The binder covers a patch where a helix and a strand of the target lie side by side, with an exposed aspartate just ahead of the helix and hydrophobic side chains along the seam. The target is an Lrp/AsnC ligand binding domain-containing protein from Paracoccus, and the binder is a nanobody. The structures and binding effects described here, however reasonable they look, are computed rather than measured.

Target sequence: MRPVFVQFRCTPGKTYEVADAIYDREVVSELYSTSGEYDLLAKVYVPEDEDVGHYLSERLFDIPGINRTLTTMTFRAF

Starting nanobody: EVQLVESGGGLVQAGGSLRLSCVASGITFSNHLMAWYRQPPGNERDWVATILGGYTNAADSVKGRFTVSRDNAKNTLYLQMNSLEPEDTATYYCWDFGVLIWGQGTLVTVSS

The two are predicted to dock like this:
């Protein structure tokens, strides 16, 4: 499994509701609220045999209140 | 405001080729995770191929036949489809994971 980082921009006033929904999907290893353009940062381990975009979309991106995402792929840990 | 518009679909005989285009307007998608999906008649949408920068991936059913690419200067996503088979008949949609929107779709019909 490889880690992928996903940032979420939520509908104003919905960040905690979205965070609870993300957490309940039981796919994130870490979830934080953040300052800046995005409201949440998640660390997600994606199976090596899964497509990153499809995996994330099936499990997370249908949650109401998510307006934008930014997916950052990783290649090597140091 | 933000739109994705697919084009390039049509009727093609088995073994033929088509190139689909998806033009984005209202945003620059250069750092967005993007994908092609398809919906065969009477069926659910299936994932086809994904691209982010130099990363690409394709479903096993189309691997070696379909190639996803992008031209950031034209804000356009492409799907080159070769060795088309009748089971590739579907409406093809582009999807932008960054802004979570679909295009309207372009129909591809592959005849025997």
């Amino acid at each position: 499994m490889r880690p992928v980082f996903v940032q979420f921009r939520c509908t104003p006033g919905k960040t905690y509701e979205v965070a609870d929904a993300i957490y309940d999907r039981e796919v994130v290893s870490e979830l934080y609220s953040t300052s800046g353009e995005y409201d949440l940062l998640a660390k997600v381990y994606v199976p090596e045999d899964e497509d990153v975009g499809h995996y994330l979309s099936e499990r997370l991106f249908d949650i109401p209140g998510i307006n934008r995402t930014l997916t950052t792929m990783t290649f090597r840990a140091f | 405001e933000v739109q994705l518009v697919e084009s390039g679909g049509g009727l093609v005989q088995a073994g033929g080729s088509l190139r689909l285009s998806c033009v984005a307007s209202g945003i620059t998608f250069s750092n967005h995770l993007m994908a092609w999906y398809r919906q065969p008649p009477g069926n659910e949408r299936d994932w086809v191929a994904t691209i982010l920068g130099g990363y690409t991936n394709a479903a096993d059913s189309v691997k070696g036949r379909f190639t996803v690419s992008r031209d950031n200067a034209k804000n356009t996503l492409y799907l080159q489809m070769n060795s088309l088979e009748p089971e590739d008949t579907a409406t093809y949609y582009c999807w932008d994971f960054g802004v979570l929107i679909w295009g309207q779709g372009t129909l591809v019909t592959v005849s025997s």

Numbering is sequential along each chain, not by an antibody scheme. At the start, Thr50, Tyr55 and Asn57 of the binder's CDR2 hydrogen-bond to target Asp51, while framework Tyr37 and Trp47 lie against target His54. CDR3 reaches across the helix to pair its backbone with target Thr69 in the strand. Each variant is compared with the working design, the best one so far.

## Variant 1: p.Thr50Tyr

With p.Thr50Tyr, the design ranks far worse. Binder Thr50 sits against target Asp51 and hydrogen-bonds to it, whereas the tyrosine variant cannot be placed reliably on the target. The ring is probably too large for a space that suits threonine, so Thr50 stays.

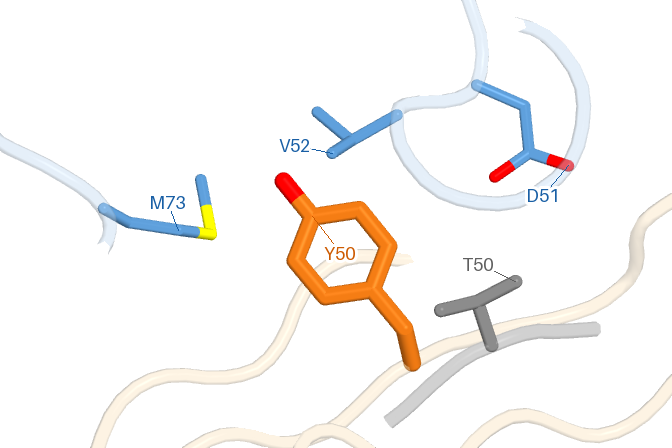
The p.Thr50Tyr site, with the old side chain in gray, the new one in orange, and target Asp51, Val52 and Met73 in blue. Here and below, any dashes link polar atoms that lie close in one sampled model; the text follows the consensus of the predictions, so the two can differ.

## Variant 2: p.Leu52Val

The mutation p.Leu52Val comes out behind in the prediction and is dropped. Both leucine and valine touch target Met73, so the contacts do not explain the difference. The shorter valine may simply cover the methionine less well.

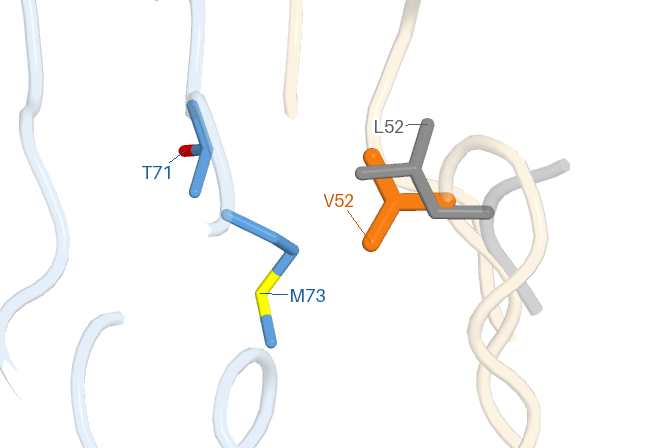
The p.Leu52Val site beside target Thr71 and Met73.

## Variant 3: p.Tyr55Phe

After p.Tyr55Phe, the modelled interaction gets weaker. The ring still rests on target Met73, but the hydrogen bond to target Asp51 goes with the hydroxyl, and binder Asn57 no longer packs against that aspartate. The hydroxyl appears to help organize this polar cluster, and tyrosine is retained.

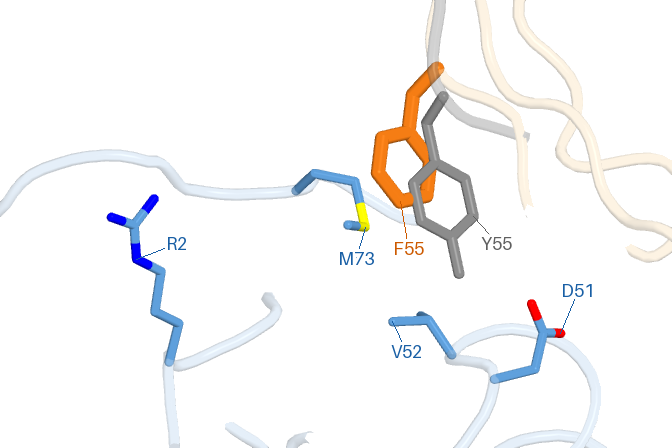
A view of p.Tyr55Phe with target Asp51, Val52 and Met73.

## Variant 4: p.Phe97Tyr

In CDR3, p.Phe97Tyr is predicted to be beneficial. Like phenylalanine, tyrosine lies on target Gly53, Ser57 and Phe61 and bonds through its backbone to target Thr69. It adds a hydrogen bond to the backbone of target His54, and binder Trp47 gains one to target Asp51. The hydroxyl plausibly ties the ring to the helix at no cost in packing. Tyr97 enters the working design.

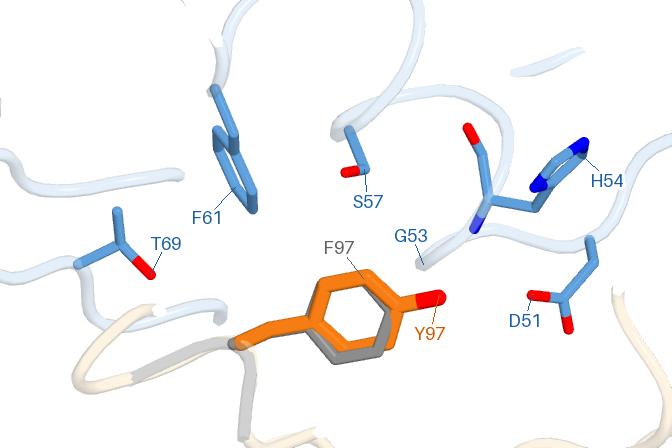
The p.Phe97Tyr site among target Gly53, His54, Ser57, Phe61 and Thr69.

## Variant 5: p.Thr50His, p.Leu52Tyr, p.Asn57Arg

Together, p.Thr50His, p.Leu52Tyr and p.Asn57Arg rank far worse and are discarded. The original residues engage target Asp51 and Met73, and the variant has no dependable binding geometry. Every replacement is larger, so crowding may outweigh any attraction between arginine and aspartate, though no single mutation can be blamed.

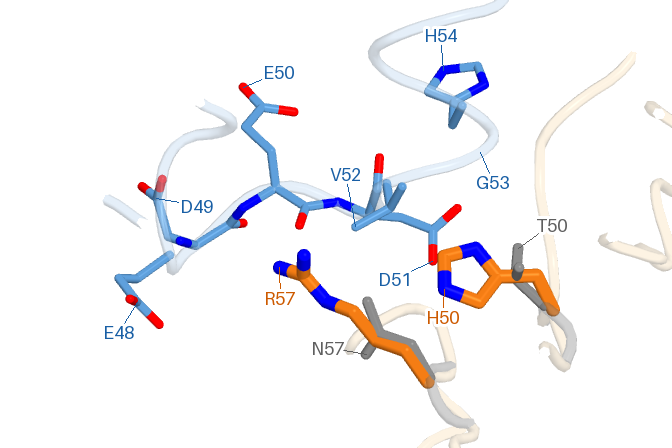
The mutations p.Thr50His and p.Asn57Arg, laid onto the earlier design's pose near target Glu50, Asp51 and His54.

## Variant 6: p.Gly98Lys

The prediction for p.Gly98Lys is strongly deleterious, and the working design is unchanged. The main-chain hydrogen bond with target Thr69 survives, while binder Tyr55 loses a bond to the backbone of target Val52. That hardly accounts for so large an effect. One possibility is that lysine's positive charge is unwelcome near target Arg68.

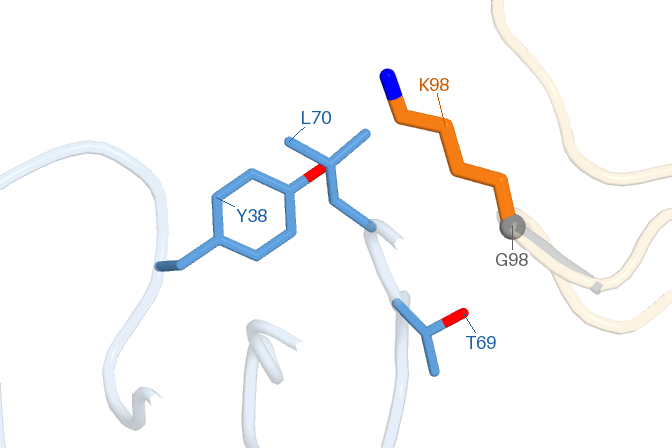
The p.Gly98Lys site with target Tyr38, Thr69 and Leu70.

## Variant 7: p.Gly98Asp

With p.Gly98Asp, the modelled interaction gets stronger. Aspartate keeps the backbone pairing with target Thr69 and also packs against that residue, while binder His32 gains a hydrogen bond to target Arg68. A short polar side chain seems to fit this strand edge, and its negative charge may suit the nearby arginine. Asp98 is carried forward with Tyr97.

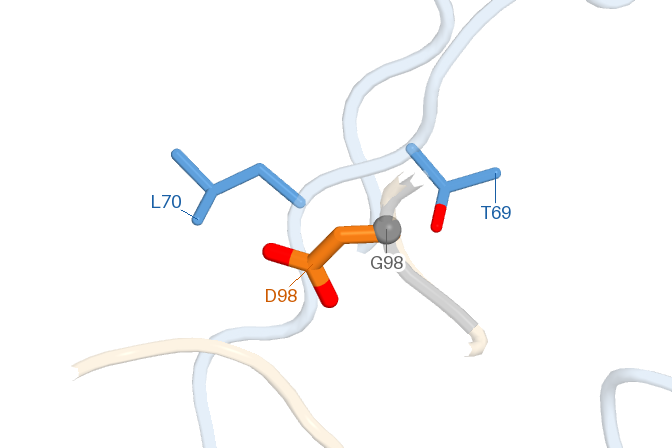
A view of p.Gly98Asp next to target Thr69 and Leu70.

## Variant 8: p.Tyr55Thr

The p.Tyr55Thr variant falls far behind in the prediction. Binder Tyr55 spans target Asp51 and Met73, but threonine makes no lasting contact with the target. A hydroxyl is apparently of little use without the ring that gives it reach, so tyrosine stays.

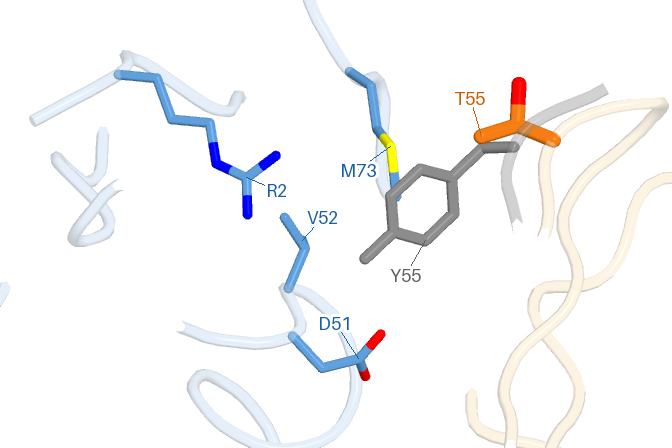
The p.Tyr55Thr site with target Arg2, Asp51, Val52 and Met73.

## Variant 9: p.Asp98Leu

Introducing p.Asp98Leu makes the design rank worse. Leucine preserves the backbone pairing and touches more of the target strand, from Arg68 through Leu70, but the bond from binder His32 to target Arg68 disappears. Extra nonpolar contact seems a poor trade for a polar group here, and Asp98 remains.

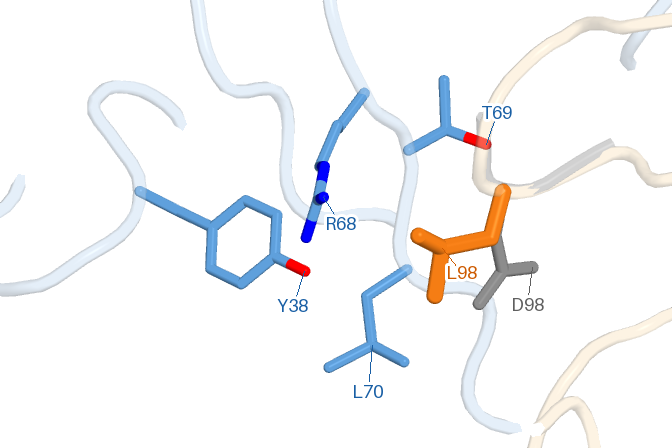
The p.Asp98Leu site along target Arg68, Thr69 and Leu70.

## Variant 10: p.Tyr55Ile

The mutation p.Tyr55Ile is predicted to be strongly deleterious and is not kept. No trustworthy pose emerges, so there are no new contacts to read. Isoleucine cannot replace tyrosine's hydrogen bond to target Asp51, and its branched shape is probably a poor substitute for the ring against target Met73.

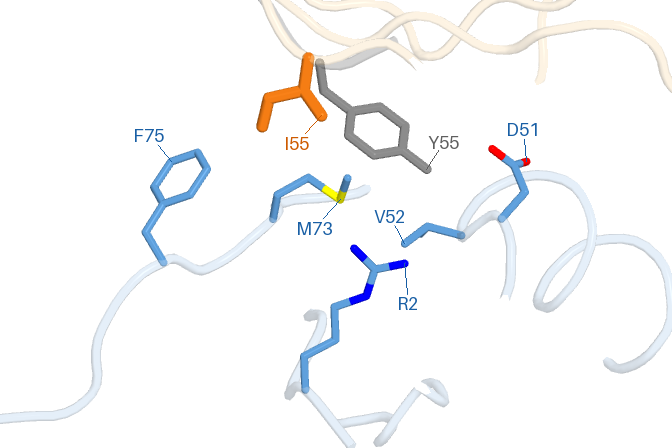
A view of p.Tyr55Ile with target Asp51, Met73 and Phe75.

## Variant 11: p.Leu52Thr, p.Tyr97Arg, p.Leu100Lys

Combining p.Leu52Thr, p.Tyr97Arg and p.Leu100Lys ranks far worse, and none is adopted. In the working design, Leu52 covers target Met73, Tyr97 lies along the target helix, and Leu100 meets target Phe61 and Ile66. The variant's placement is uncertain. Putting polar and charged groups on largely hydrophobic surface is a likely cause, although their separate effects are unknown.

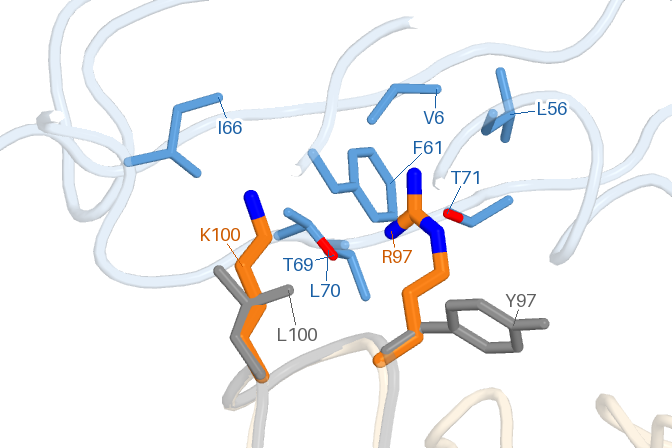
The mutations p.Tyr97Arg and p.Leu100Lys, superimposed on the earlier design's pose near target Leu56, Phe61, Ile66 and Thr69.

## Variant 12: p.Tyr97Asp

With p.Tyr97Asp, the design comes out far behind in the prediction. Tyrosine covers target Gly53, Ser57 and Phe61, whereas the aspartate variant finds no convincing fit. Losing the ring and bringing a carboxylate toward the hydrophobic seam are both plausible penalties. Tyr97 is retained.

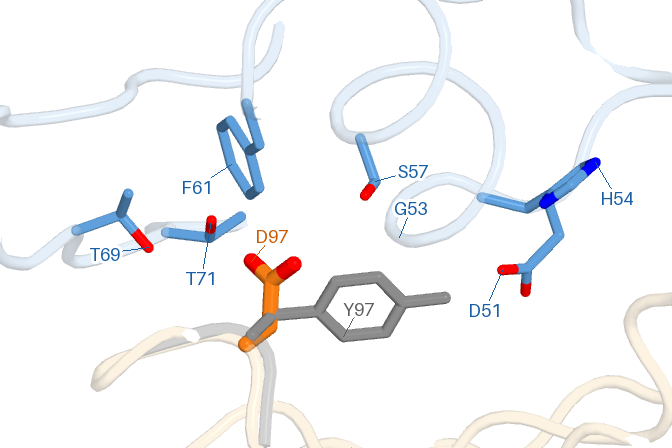
The mutation p.Tyr97Asp, laid onto the earlier design's pose beside target Gly53, His54, Ser57 and Phe61.

## Variant 13: p.Leu100Gly

After p.Leu100Gly, the modelled interaction gets much weaker, so leucine stays. Glycine gives up the packing against target Phe61 and Ile66. Elsewhere, binder His32 and Tyr97 lose their hydrogen bonds to target Arg68 and Thr69, respectively, and binder Tyr37 stops packing against target His54. New contacts from binder Leu52 to target Thr71 and binder Asp98 to target Thr69 do not compensate. The leucine probably steadies CDR3 as well as covering hydrophobic surface.

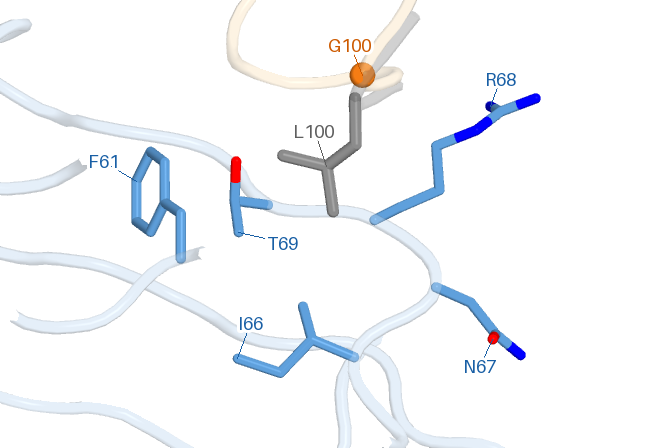
The p.Leu100Gly site with target Phe61, Ile66 and Thr69.

## Variant 14: p.Leu52Ile, p.Asp98Ala, p.Leu100Met

As a set, p.Leu52Ile, p.Asp98Ala and p.Leu100Met rank far worse and are dropped. Locally, little changes: isoleucine touches target Thr71 as well as Met73, methionine meets the same partners as Leu100, and alanine keeps the backbone bond to target Thr69 but not the packing. However, binder His32 loses its bond to target Arg68, and binder Tyr37 lets go of target His54. The mutations may jointly shift how the nanobody sits.

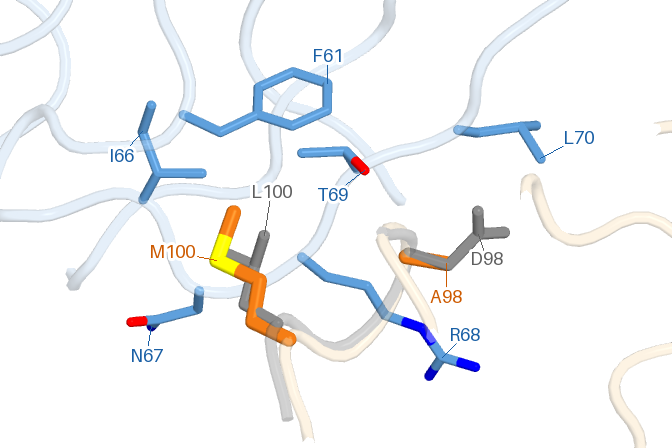
The p.Leu100Met and p.Asp98Ala sites with target Phe61, Ile66, Arg68 and Thr69.

## Variant 15: p.Thr28Asn, p.Tyr97Trp, p.Asp98Asn

The combination of p.Thr28Asn, p.Tyr97Trp and p.Asp98Asn comes out ahead in the prediction and becomes the working design. Tryptophan gives up tyrosine's contacts with target Gly53, His54 and Phe61, keeps Ser57, and reaches Phe8, Leu56 and Leu60. It also packs against target Thr69 and hydrogen-bonds to both Thr69 and Thr71. The larger indole seems to settle deeper between helix and strand.

Binder Asn98 retains aspartate's contacts and adds a hydrogen bond to the backbone of target Thr69, perhaps because an amide can donate as well as accept. Binder Trp95 now engages target Ser57. The bond from binder His32 to target Arg68 is lost, so it appears dispensable. Position 28 makes no persistent contact before or after, which points toward the CDR3 mutations, but the variant does not separate their contributions.

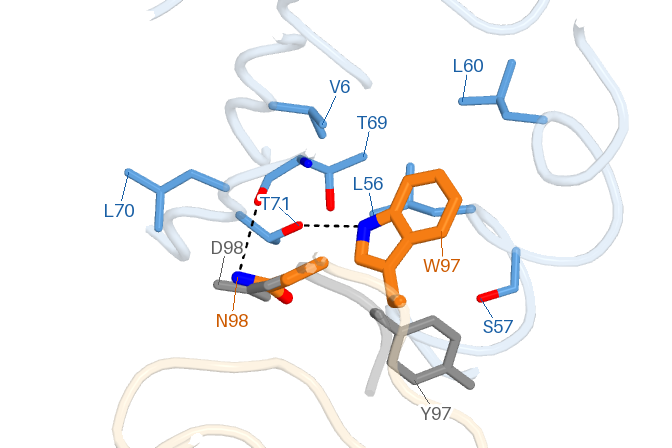
The p.Tyr97Trp and p.Asp98Asn sites among target Leu56, Ser57, Leu60, Thr69 and Thr71.

## Variant 16: p.Thr50Lys

The mutation p.Thr50Lys is predicted to be strongly deleterious. Lysine could in principle replace threonine's hydrogen bond to target Asp51 with a salt bridge, yet no reliable complex results. As with tyrosine at this position, the likely problem is size, and Thr50 stays.

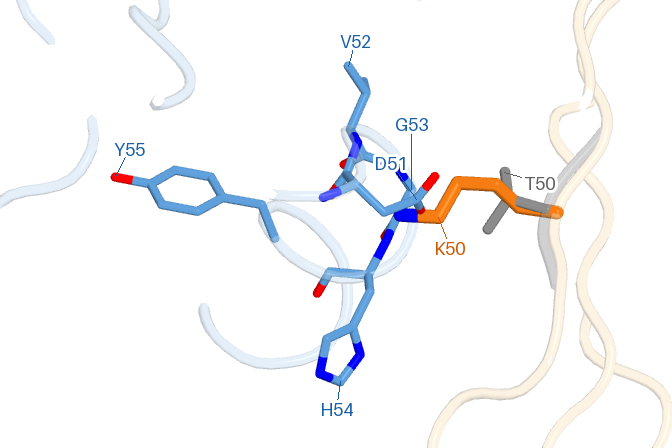
The mutation p.Thr50Lys, superimposed on the earlier design's pose near target Asp51, Val52 and His54.

## Variant 17: p.Leu52His, p.Tyr55Ile, p.Asn57His

With p.Leu52His, p.Tyr55Ile and p.Asn57His, the modelled interaction gets much weaker, and the working design stands. Binder His52 still touches target Thr71 and Met73, and binder His57 still bonds to target Asp51. Ile55 loses tyrosine's hold on the target, while binder Leu33 and Asn98 stop packing against target Thr71 and Thr69, respectively. Since p.Tyr55Ile alone ranks far worse in an earlier background, it could account for much of this result.

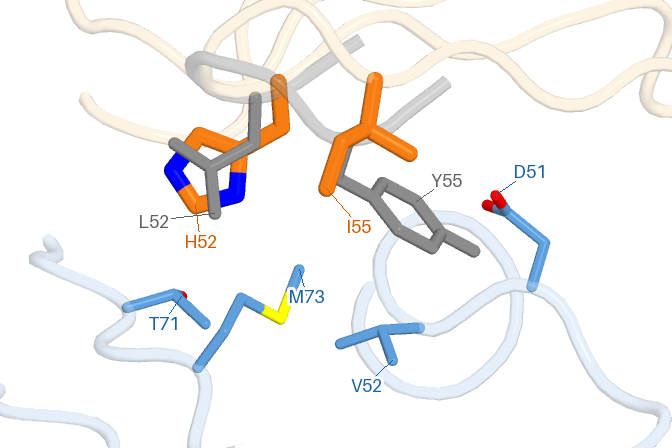
The p.Leu52His and p.Tyr55Ile sites with target Asp51, Val52, Thr71 and Met73.

## The final design

The best design is variant 15, which ranks far better than the start and has a confidently predicted interface. Relative to the starting nanobody, it carries p.Thr28Asn, p.Phe97Trp and p.Gly98Asn.

Final sequence: EVQLVESGGGLVQAGGSLRLSCVASGINFSNHLMAWYRQPPGNERDWVATILGGYTNAADSVKGRFTVSRDNAKNTLYLQMNSLEPEDTATYYCWDWNVLIWGQGTLVTVSS

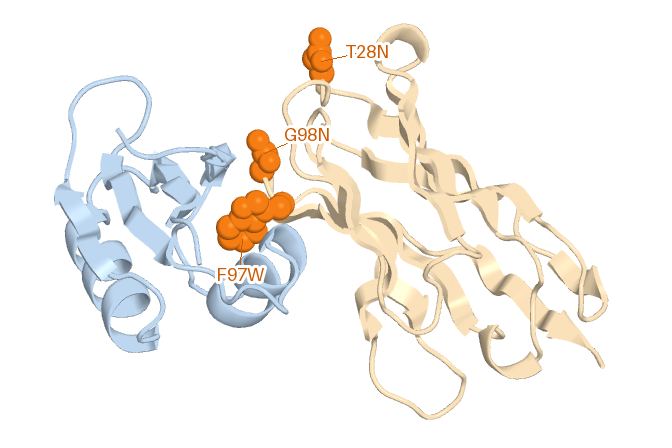
The whole final complex, with the target in pale blue, the binder in pale orange, and side chains that differ from the start as orange spheres.

## What this target wants from a binder

Around target Asp51, the predictions favor neutral hydrogen-bonding partners of the appropriate size: a compact Thr50 and a Tyr55 with both ring and hydroxyl. Binder Asn57 completes that cluster, though it is never mutated alone. Leucine is preferred to valine at binder position 52, against target Met73. Binder Leu33, Tyr37, Trp47 and Trp95 also line the interface but are untested.

In CDR3, the predictions favor a large aromatic residue that can hydrogen-bond at position 97, facing the seam between helix and strand. They also favor a short polar residue, aspartate or asparagine, at 98 beside target Thr69, and a hydrophobic leucine at 100 over target Phe61 and Ile66.

The changes to avoid, on these predictions, are bulky residues at 50, loss of the tyrosine at 55, charge in place of the ring at 97, lysine or leucine at 98, and removal of the side chain at 100. Neither an opposite charge nor a wider contact area is enough by itself to improve predicted binding.